# Tuning a nanobody against YtxJ, swap by swap

The target was the bacillithiol system redox-active protein YtxJ from Flavobacteriales, and the binder was a nanobody of 124 residues.

Target sequence: MNWKHLTSLADLDKAISASDLGTVVLFKHSTRCSVSRIALKMFEQGWDDSLNDVTAYYLDLLENRPVSAAIGEKLNIEHQSPQMLILKNGHVTHHANHHAIDVNTVKNYL

Starting nanobody: QVQLVESGGGLVQPGGSLRLSCAASGFTFSSYIMNWVRQPPGKGLEWVSGISPDGSVSVYADSVEGRFTIIRDNDKKMVYLQMTSLKTEDTAVYYCAKDNGDSNNDDEDSYTHEGQGTQVTVSS

Predicted structure:
Amino acid sequence: MNWKHLTSLADLDKAISASDLGTVVLFKHSTRCSVSRIALKMFEQGWDDSLNDVTAYYLDLLENRPVSAAIGEKLNIEHQSPQMLILKNGHVTHHANHHAIDVNTVKNYL
Amino acid sequence: QVQLVESGGGLVQPGGSLRLSCAASGFTFSSYIMNWVRQPPGKGLEWVSGISPDGSVSVYADSVEGRFTIIRDNDKKMVYLQMTSLKTEDTAVYYCAKDNGDSNNDDEDSYTHEGQGTQVTVSS
Repeated sequence: MNWKHLTSLADLDKAISASDLGTVVLFKHSTRCSVSRIALKMFEQGWDDSLNDVTAYYLDLLENRPVSAAIGEKLNIEHQSPQMLILKNGHVTHHANHHAIDVNTVKNYL
Repeated sequence: QVQLVESGGGLVQPGGSLRLSCAASGFTFSSYIMNWVRQPPGKGLEWVSGISPDGSVSVYADSVEGRFTIIRDNDKKMVYLQMTSLKTEDTAVYYCAKDNGDSNNDDEDSYTHEGQGTQVTVSS
């Protein structure tokens, strides 16, 4: 799979706008945490060709705290680490945290 | 109460190998991510490796990837760290740690590491 990176507020606005055209995933990842590293690795391993039309965004939580805060504010979501969000039409249609993150869930929101 | 007992440390030369063991009790072992963390001399704790509850996914700090392997045995309630190609910078007290599963901290996991640890010394 190919990650797009969220490193600015403009990137977040683009991700939200892209959700008007198809399913968008935001993955909030902490590079220092084993729960987050395991969740990310499992997510990547389960990503298959059925998800090719999904746009996936990666957020490094430690390097991009203002973007993390903006996600919570703009999308009305309580921050968790790690966290996966599924966006459609500018809104969060699903979110999962920690061990509940499962790439197969994305298949239900295509 | 959680009990974690580390063993298998020792003195080895650079390029050597060691296998650390951790015996766990006092919690449902197979339900938790298990980790190895280490404390180098005069420094704070440093995360080394983690393994998923069923053992299917392992993750490593960049400094040890390719050299260390984490393994778990849920029947025996054991976690292991197979270390190879050891370097002097690997010298530390090594602890196994139970992930508490409730961290919202971006910077670090919430661990329980109540064992004494096991000393690994890599020196000529």

All structures and effects on binding described here were computed, not measured. Numbering runs sequentially along each chain, with no antibody scheme, and residues belong to the nanobody unless assigned to the target.

The starting design lay against a target helix. I33, W47, V57 and V59 covered the face formed by target S34, V35, R37, I38, K41 and M42, while N35 and D109 hydrogen-bonded to target S34. The acidic third binding loop, CDR3, extended over neighboring target loops, where D106 and D107 formed salt bridges with target R65. Each variant was built on the best design so far, called the incumbent, and compared with it.

## 1. I33→W

With I33→W in place, predicted binding fell. In the first binding loop, isoleucine had nestled against target V35, I38 and H99, whereas tryptophan could not be placed reliably. Its double ring may have been too bulky for the site.

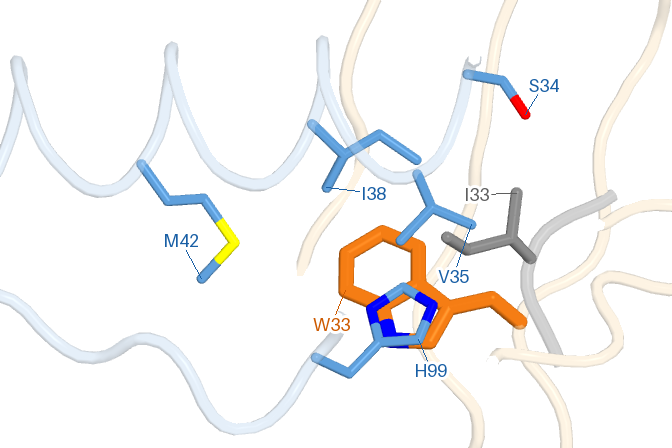
I33→W near target S34, V35, I38, M42 and H99, with the old side chain gray, the new one orange and target residues blue. Dashes in these pictures mark polar contacts in a single prediction; the discussion ignores those that don't recur across predictions.

## 2. I33→V/D106→P

The I33→V/D106→P variant was expected to bind on par with the incumbent. Valine still touched target V35 and I38, but no longer H99. Proline kept the backbone hydrogen bond to target S30 and the contact with target L61, trading polar links to target R65 and H79 for contact with target L62. Gains and losses may have balanced, and neither swap was kept.

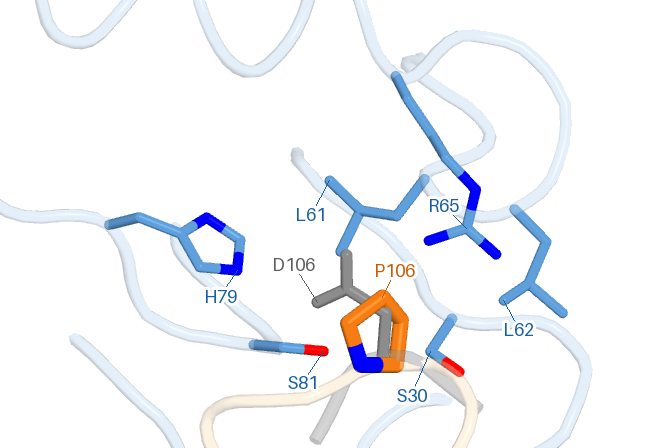
D106→P beside target S30, L61, L62, R65, H79 and S81.

## 3. D107→P

For modelled binding, D107→P was inconsequential. Aspartate's salt bridges with target R32 and R65 gave way to proline resting on target S30 and L62. The charge at 107 seemed dispensable in this pose, perhaps because D106 still paired with target R65. The incumbent stayed.

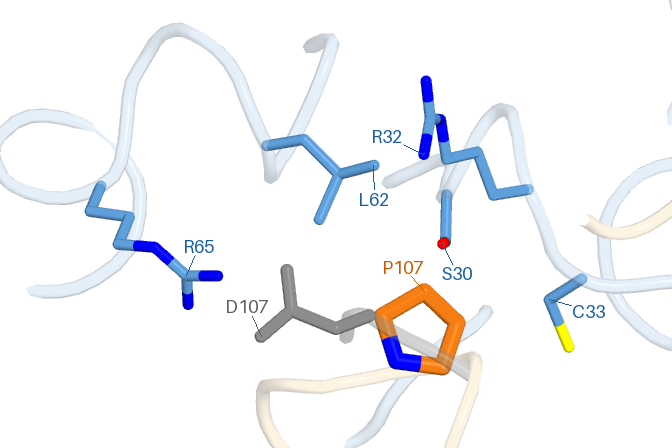
D107→P with target S30, R32, C33, L62 and R65.

## 4. S52→I

S52→I, when placed in the incumbent, seemed to make little difference to predicted binding. Serine in the second binding loop had only grazed target I38, and isoleucine made fuller contact. Losses elsewhere, including the salt bridge from D107 to target R32, may have offset that gain. The swap was dropped.

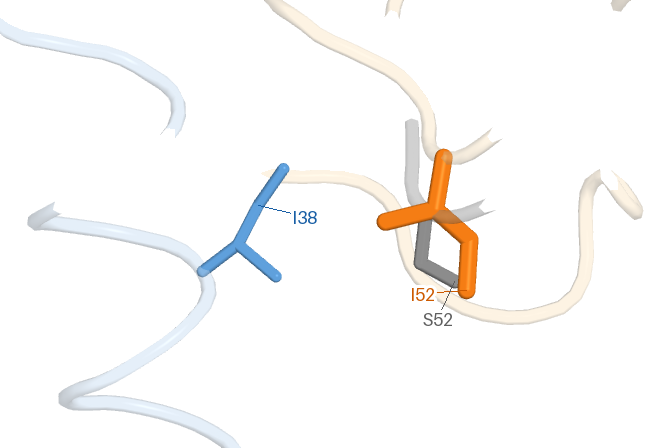
S52→I next to target I38.

## 5. D109→E

The D109→E variant showed improved computed binding. Aspartate had lain against target C33 and S34, hydrogen-bonding to the latter. Glutamate instead leaned on target R32 and formed a salt bridge with target R37, so its extra methylene probably brought the charge within reach of a better partner. I33 also gained contact with target S34, and S52 with target I38. This variant became the incumbent.

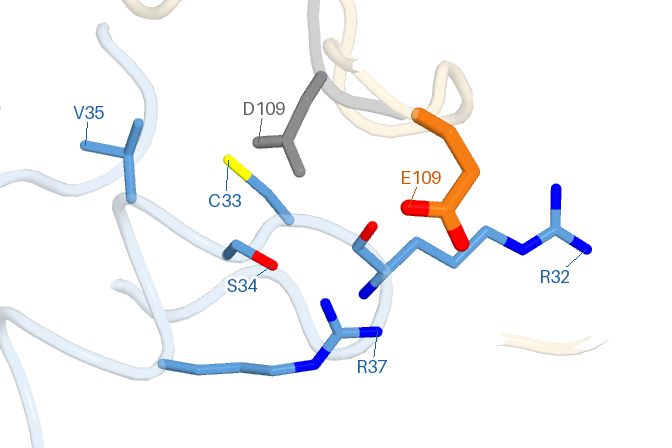
D109→E among target R32, C33, S34, V35 and R37.

## 6. D106→P/E109→D

The complex bearing D106→P/E109→D was predicted to be looser than the incumbent's. Proline again added contact with target L62 and gave up the hydrogen bond to target H79. The shortened acid at 109 lost its bridge to target R37 and hardly reached target R32. The reversion was the likelier cause, given variant 5, although proline's share was not isolated.

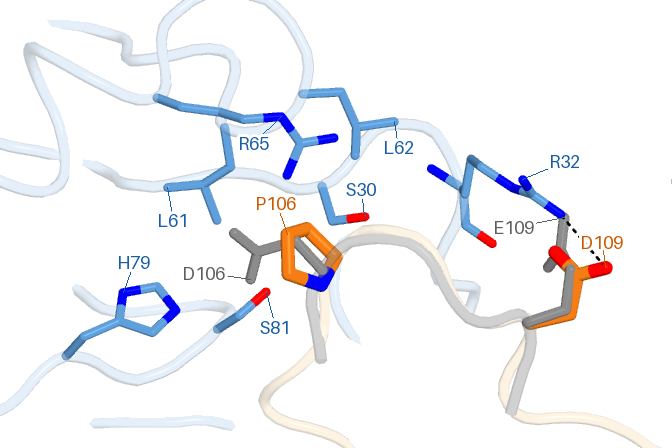
D106→P/E109→D with target S30, R32, L61, L62, R65, H79 and S81.

## 7. E109→D/T112→V

With E109→D/T112→V in place, modelled binding declined. Aspartate returned to target C33 and the backbone of target S34, abandoning the bridge to target R37. Position 112, late in CDR3, had no lasting target contact as either threonine or valine. An effect of valine could not be excluded, but the result again suggested that the longer acid suited 109.

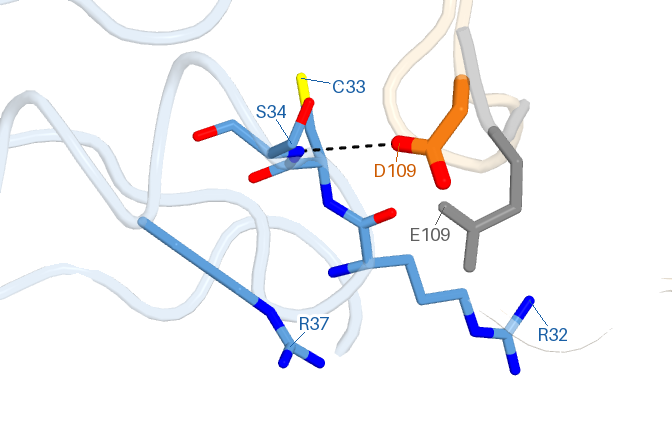
E109→D beside target R32, C33, S34 and R37.

## 8. I33→S

The I33→S variant was expected to bind far more weakly than the incumbent. Isoleucine had covered target S34, V35 and I38, while serine merely brushed the last of these. S52 and V57 also lost their hold on target I38. A small polar side chain probably left a gap in this hydrophobic cluster and unsettled its neighbors.

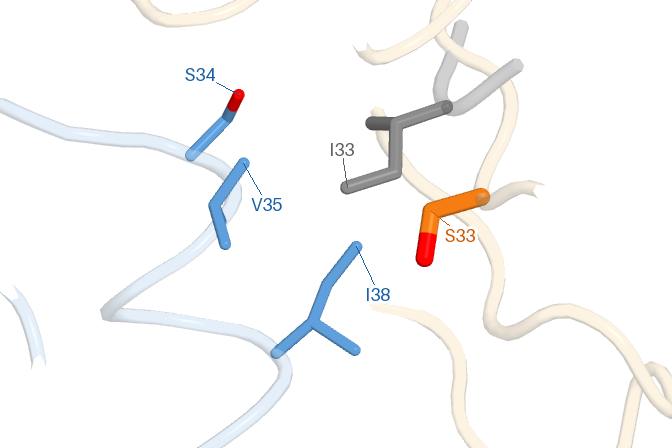
I33→S facing target S34, V35 and I38.

## 9. I33→Y

For predicted binding, I33→Y was harmful. Tyrosine retained contact with target V35 and I38 but not S34, and S52 slipped off target I38. Together with the tryptophan, valine and serine variants, this suggested a site suited to a compact, branched hydrophobic side chain.

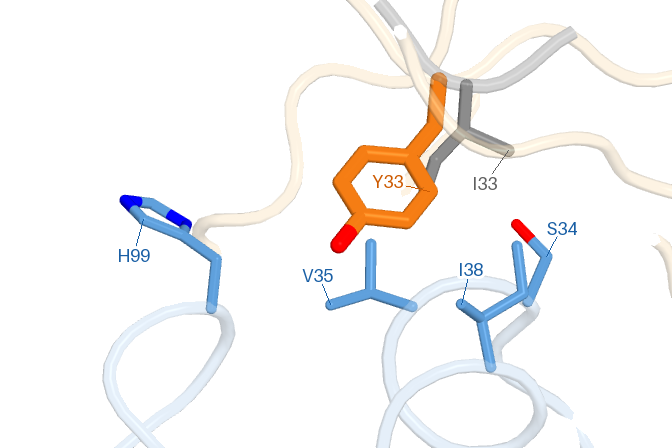
I33→Y near target S34, V35, I38 and H99.

## 10. G101→F/D107→E

Placed in the incumbent, G101→F/D107→E appeared favorable to computed binding. Glycine in CDR3 had scarcely met target V35, whereas phenylalanine spread across target C33, V35 and H98. The pose shifted, and E107 kept the bridge to target R65 while taking over D106's contacts: a backbone hydrogen bond to target S30, packing against target L61 and a hydrogen bond to target H79. D106 moved to target S81.

Both the newly covered surface and the longer acid plausibly helped, but neither swap was tested alone. They were carried forward together.

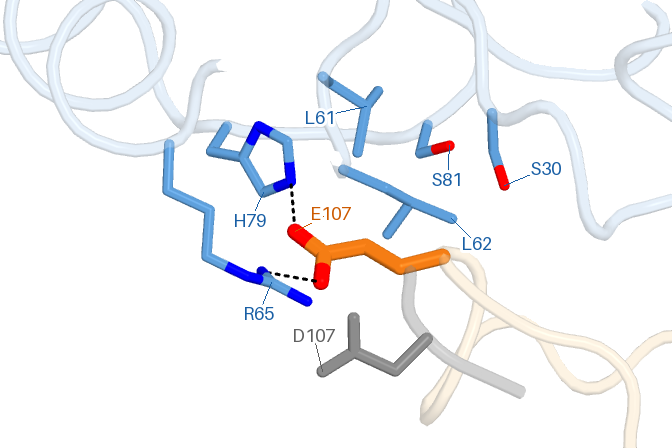
D107→E with target S30, L61, L62, R65, H79 and S81, the old binder overlaid on the new pose.

## 11. D106→S

The D106→S variant showed reduced binding in the prediction. Serine preserved the hydrogen bonds and packing with target S81, but lost aspartate's contacts with target Q80 and H98, including a hydrogen bond to the histidine. In its new location, position 106 apparently benefited from a carboxylate able to reach that ring.

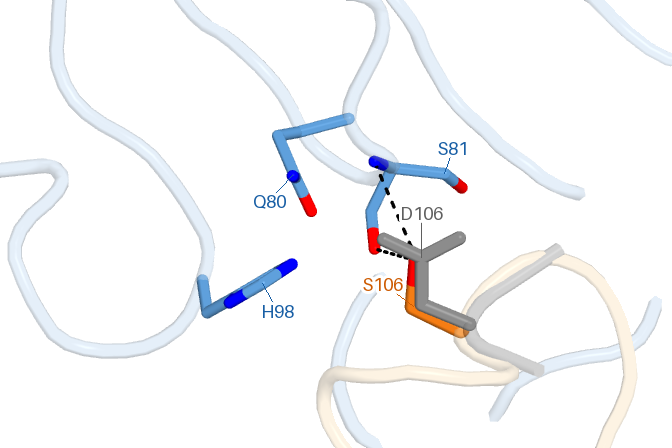
D106→S beside target Q80, S81 and H98.

## 12. N35→H

The complex bearing N35→H was modelled as far looser than the incumbent's. Asparagine, just past the first binding loop, had hydrogen-bonded to target S34, which histidine only skimmed. The pose shifted, parting I33 from target S34 and F101 from target C33. Histidine can form hydrogen bonds too, but its larger ring probably could not match the geometry needed here.

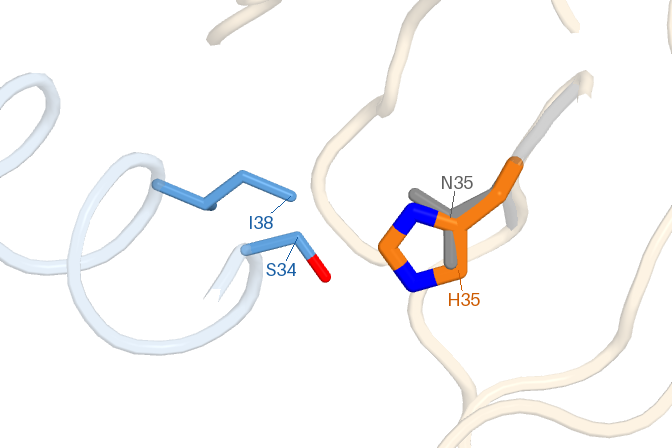
N35→H near target S34 and I38, the old binder overlaid on the new pose.

## 13. E107→Q

With E107→Q in place, predicted binding fell steeply. Glutamate had engaged target S30, L61, R65 and H79, while glutamine made only glancing contact with target S30, L62 and R65. D106 also lost part of its grip on target S81. Because glutamine is nearly the same size as glutamate but neutral, the result pointed to charge as the anchor in this pose.

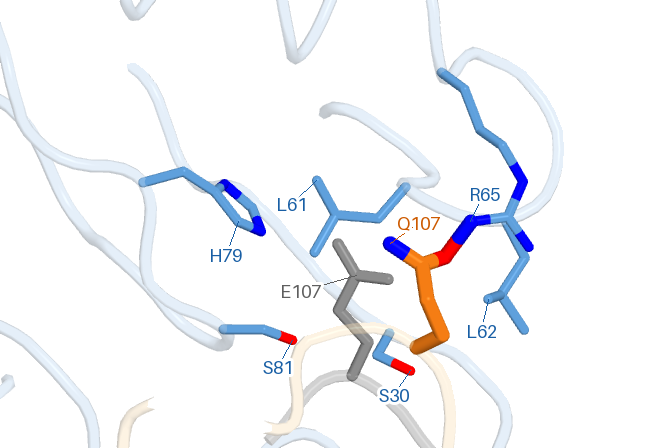
E107→Q among target S30, L61, L62, R65, H79 and S81.

## 14. T112→D

The T112→D variant was expected to bind more strongly than the incumbent, and replaced it. Neither residue touched the target consistently, so direct contacts did not explain the gain. Elsewhere, E107 picked up target L62, and E109 settled against target R32 while giving up hydrogen bonds to target S34. An indirect effect on loop shape or overall charge was possible.

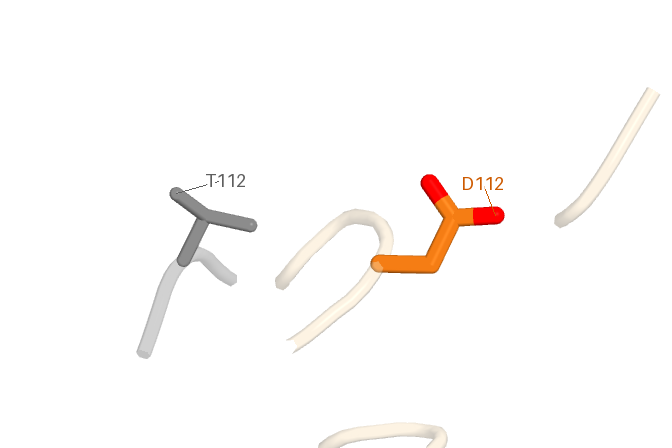
T112→D, the old binder overlaid on the new pose, with no target residue near enough to draw.

## 15. D106→R/E107→F

For computed binding, D106→R/E107→F was very harmful. The acids had tied CDR3 to target S81 and H98 through 106, and to target S30, L61, L62, R65 and H79 through 107. Neither replacement found a stable contact. Putting a positive charge and a bulky ring in their place probably dislodged this stretch, though the damage could not be divided between them.

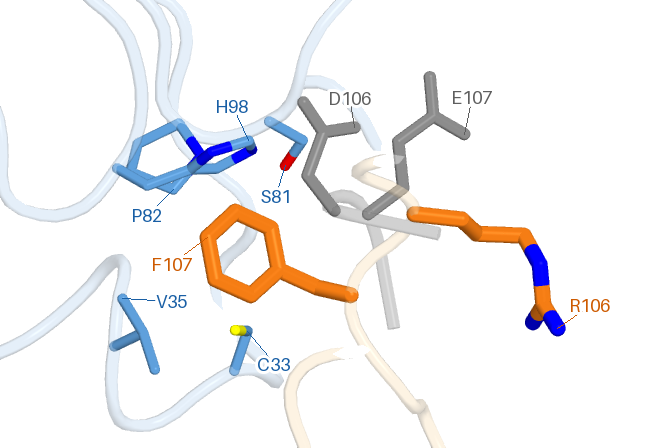
D106→R/E107→F with target C33, V35, S81, P82 and H98, the old binder overlaid on the new pose.

## 16. S58→Y/E109→W

In the incumbent, S58→Y/E109→W seemed strongly unfavorable to modelled binding. Position 58 went from a faint touch on target K41 to a backbone hydrogen bond with it. Tryptophan lay against target R32 and C33, but lacked glutamate's bridge to target R37 and its backbone-to-backbone hydrogen bond with target R32. Earlier results at 109 made the lost bridge a reasonable suspect, without clearing tyrosine.

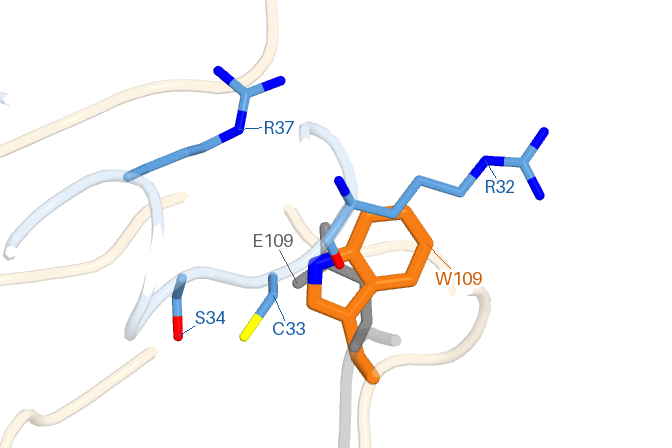
E109→W beside target R32, C33, S34 and R37.

## 17. D99→L

The D99→L variant showed greatly reduced predicted binding. Aspartate, at the base of CDR3, had only lightly touched target S34 and V35. Leucine made firmer contact with target V35, but the pose shifted, and I33, F101 and D106 each lost interactions. The aspartate may have supported the loop's shape, a role that target contacts alone would not reveal.

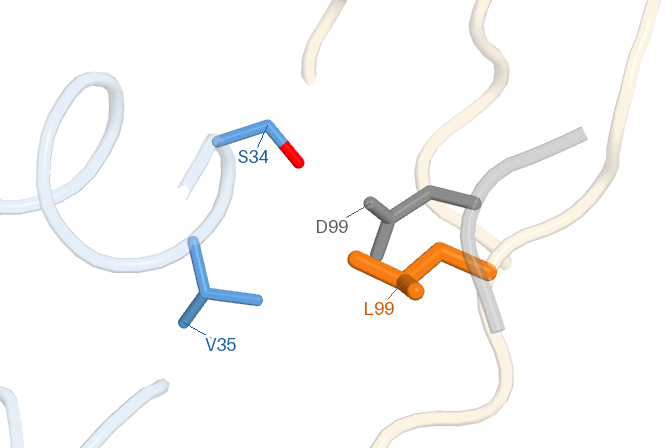
D99→L near target S34 and V35.

## 18. E107→V

The complex bearing E107→V was predicted to be much looser than the incumbent's. Valine stayed at the fringe of target S30, L62 and R65, without glutamate's salt bridge or hydrogen bonds. D106 paired with target R65 instead, while F101 came away from target C33 and H98. A neighboring acid apparently could not stand in for E107 and preserve the rest of the loop's fit.

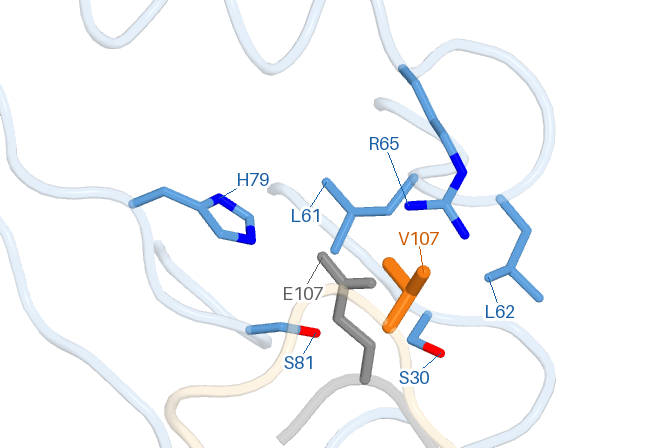
E107→V with target S30, L61, L62, R65, H79 and S81.

## The final design and what the target favored

The best design was variant 14, which carried G101→F/D107→E/D109→E/T112→D. It was predicted to bind far better than the start, and its interface was modelled with confidence.

Final nanobody: QVQLVESGGGLVQPGGSLRLSCAASGFTFSSYIMNWVRQPPGKGLEWVSGISPDGSVSVYADSVEGRFTIIRDNDKKMVYLQMTSLKTEDTAVYYCAKDNFDSNNDEEESYDHEGQGTQVTVSS

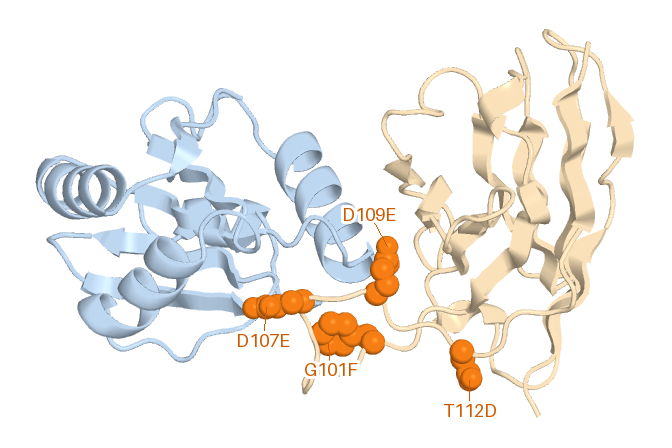
The whole final complex, with the target pale blue, the binder pale orange and side chains that differ from the start as orange spheres.

The predictions favored a snug hydrophobic cover over the helix bearing target V35 and I38. A branched aliphatic residue suited position 33, flanked by S52 and the untested W47, V57 and V59, with N35 supplying a hydrogen bond to target S34. F101 extended that cover to target C33 and H98, although its benefit was seen only together with E107.

Around this patch, they favored acids of suitable reach: glutamate at 109 for target R37, glutamate at 107 for target R65 and H79, and aspartate at 106 for target S81 and H98. Aspartate was also preferred at 99 and 112, despite little or no direct contact.

The predictions argued against aromatic or small polar residues at 33, histidine at 35, leucine at 99 and a shorter acid at 109. Removing the charge at 106 or 107 was tolerated in the starting pose, but once the loop had shifted, the favored designs kept both acids.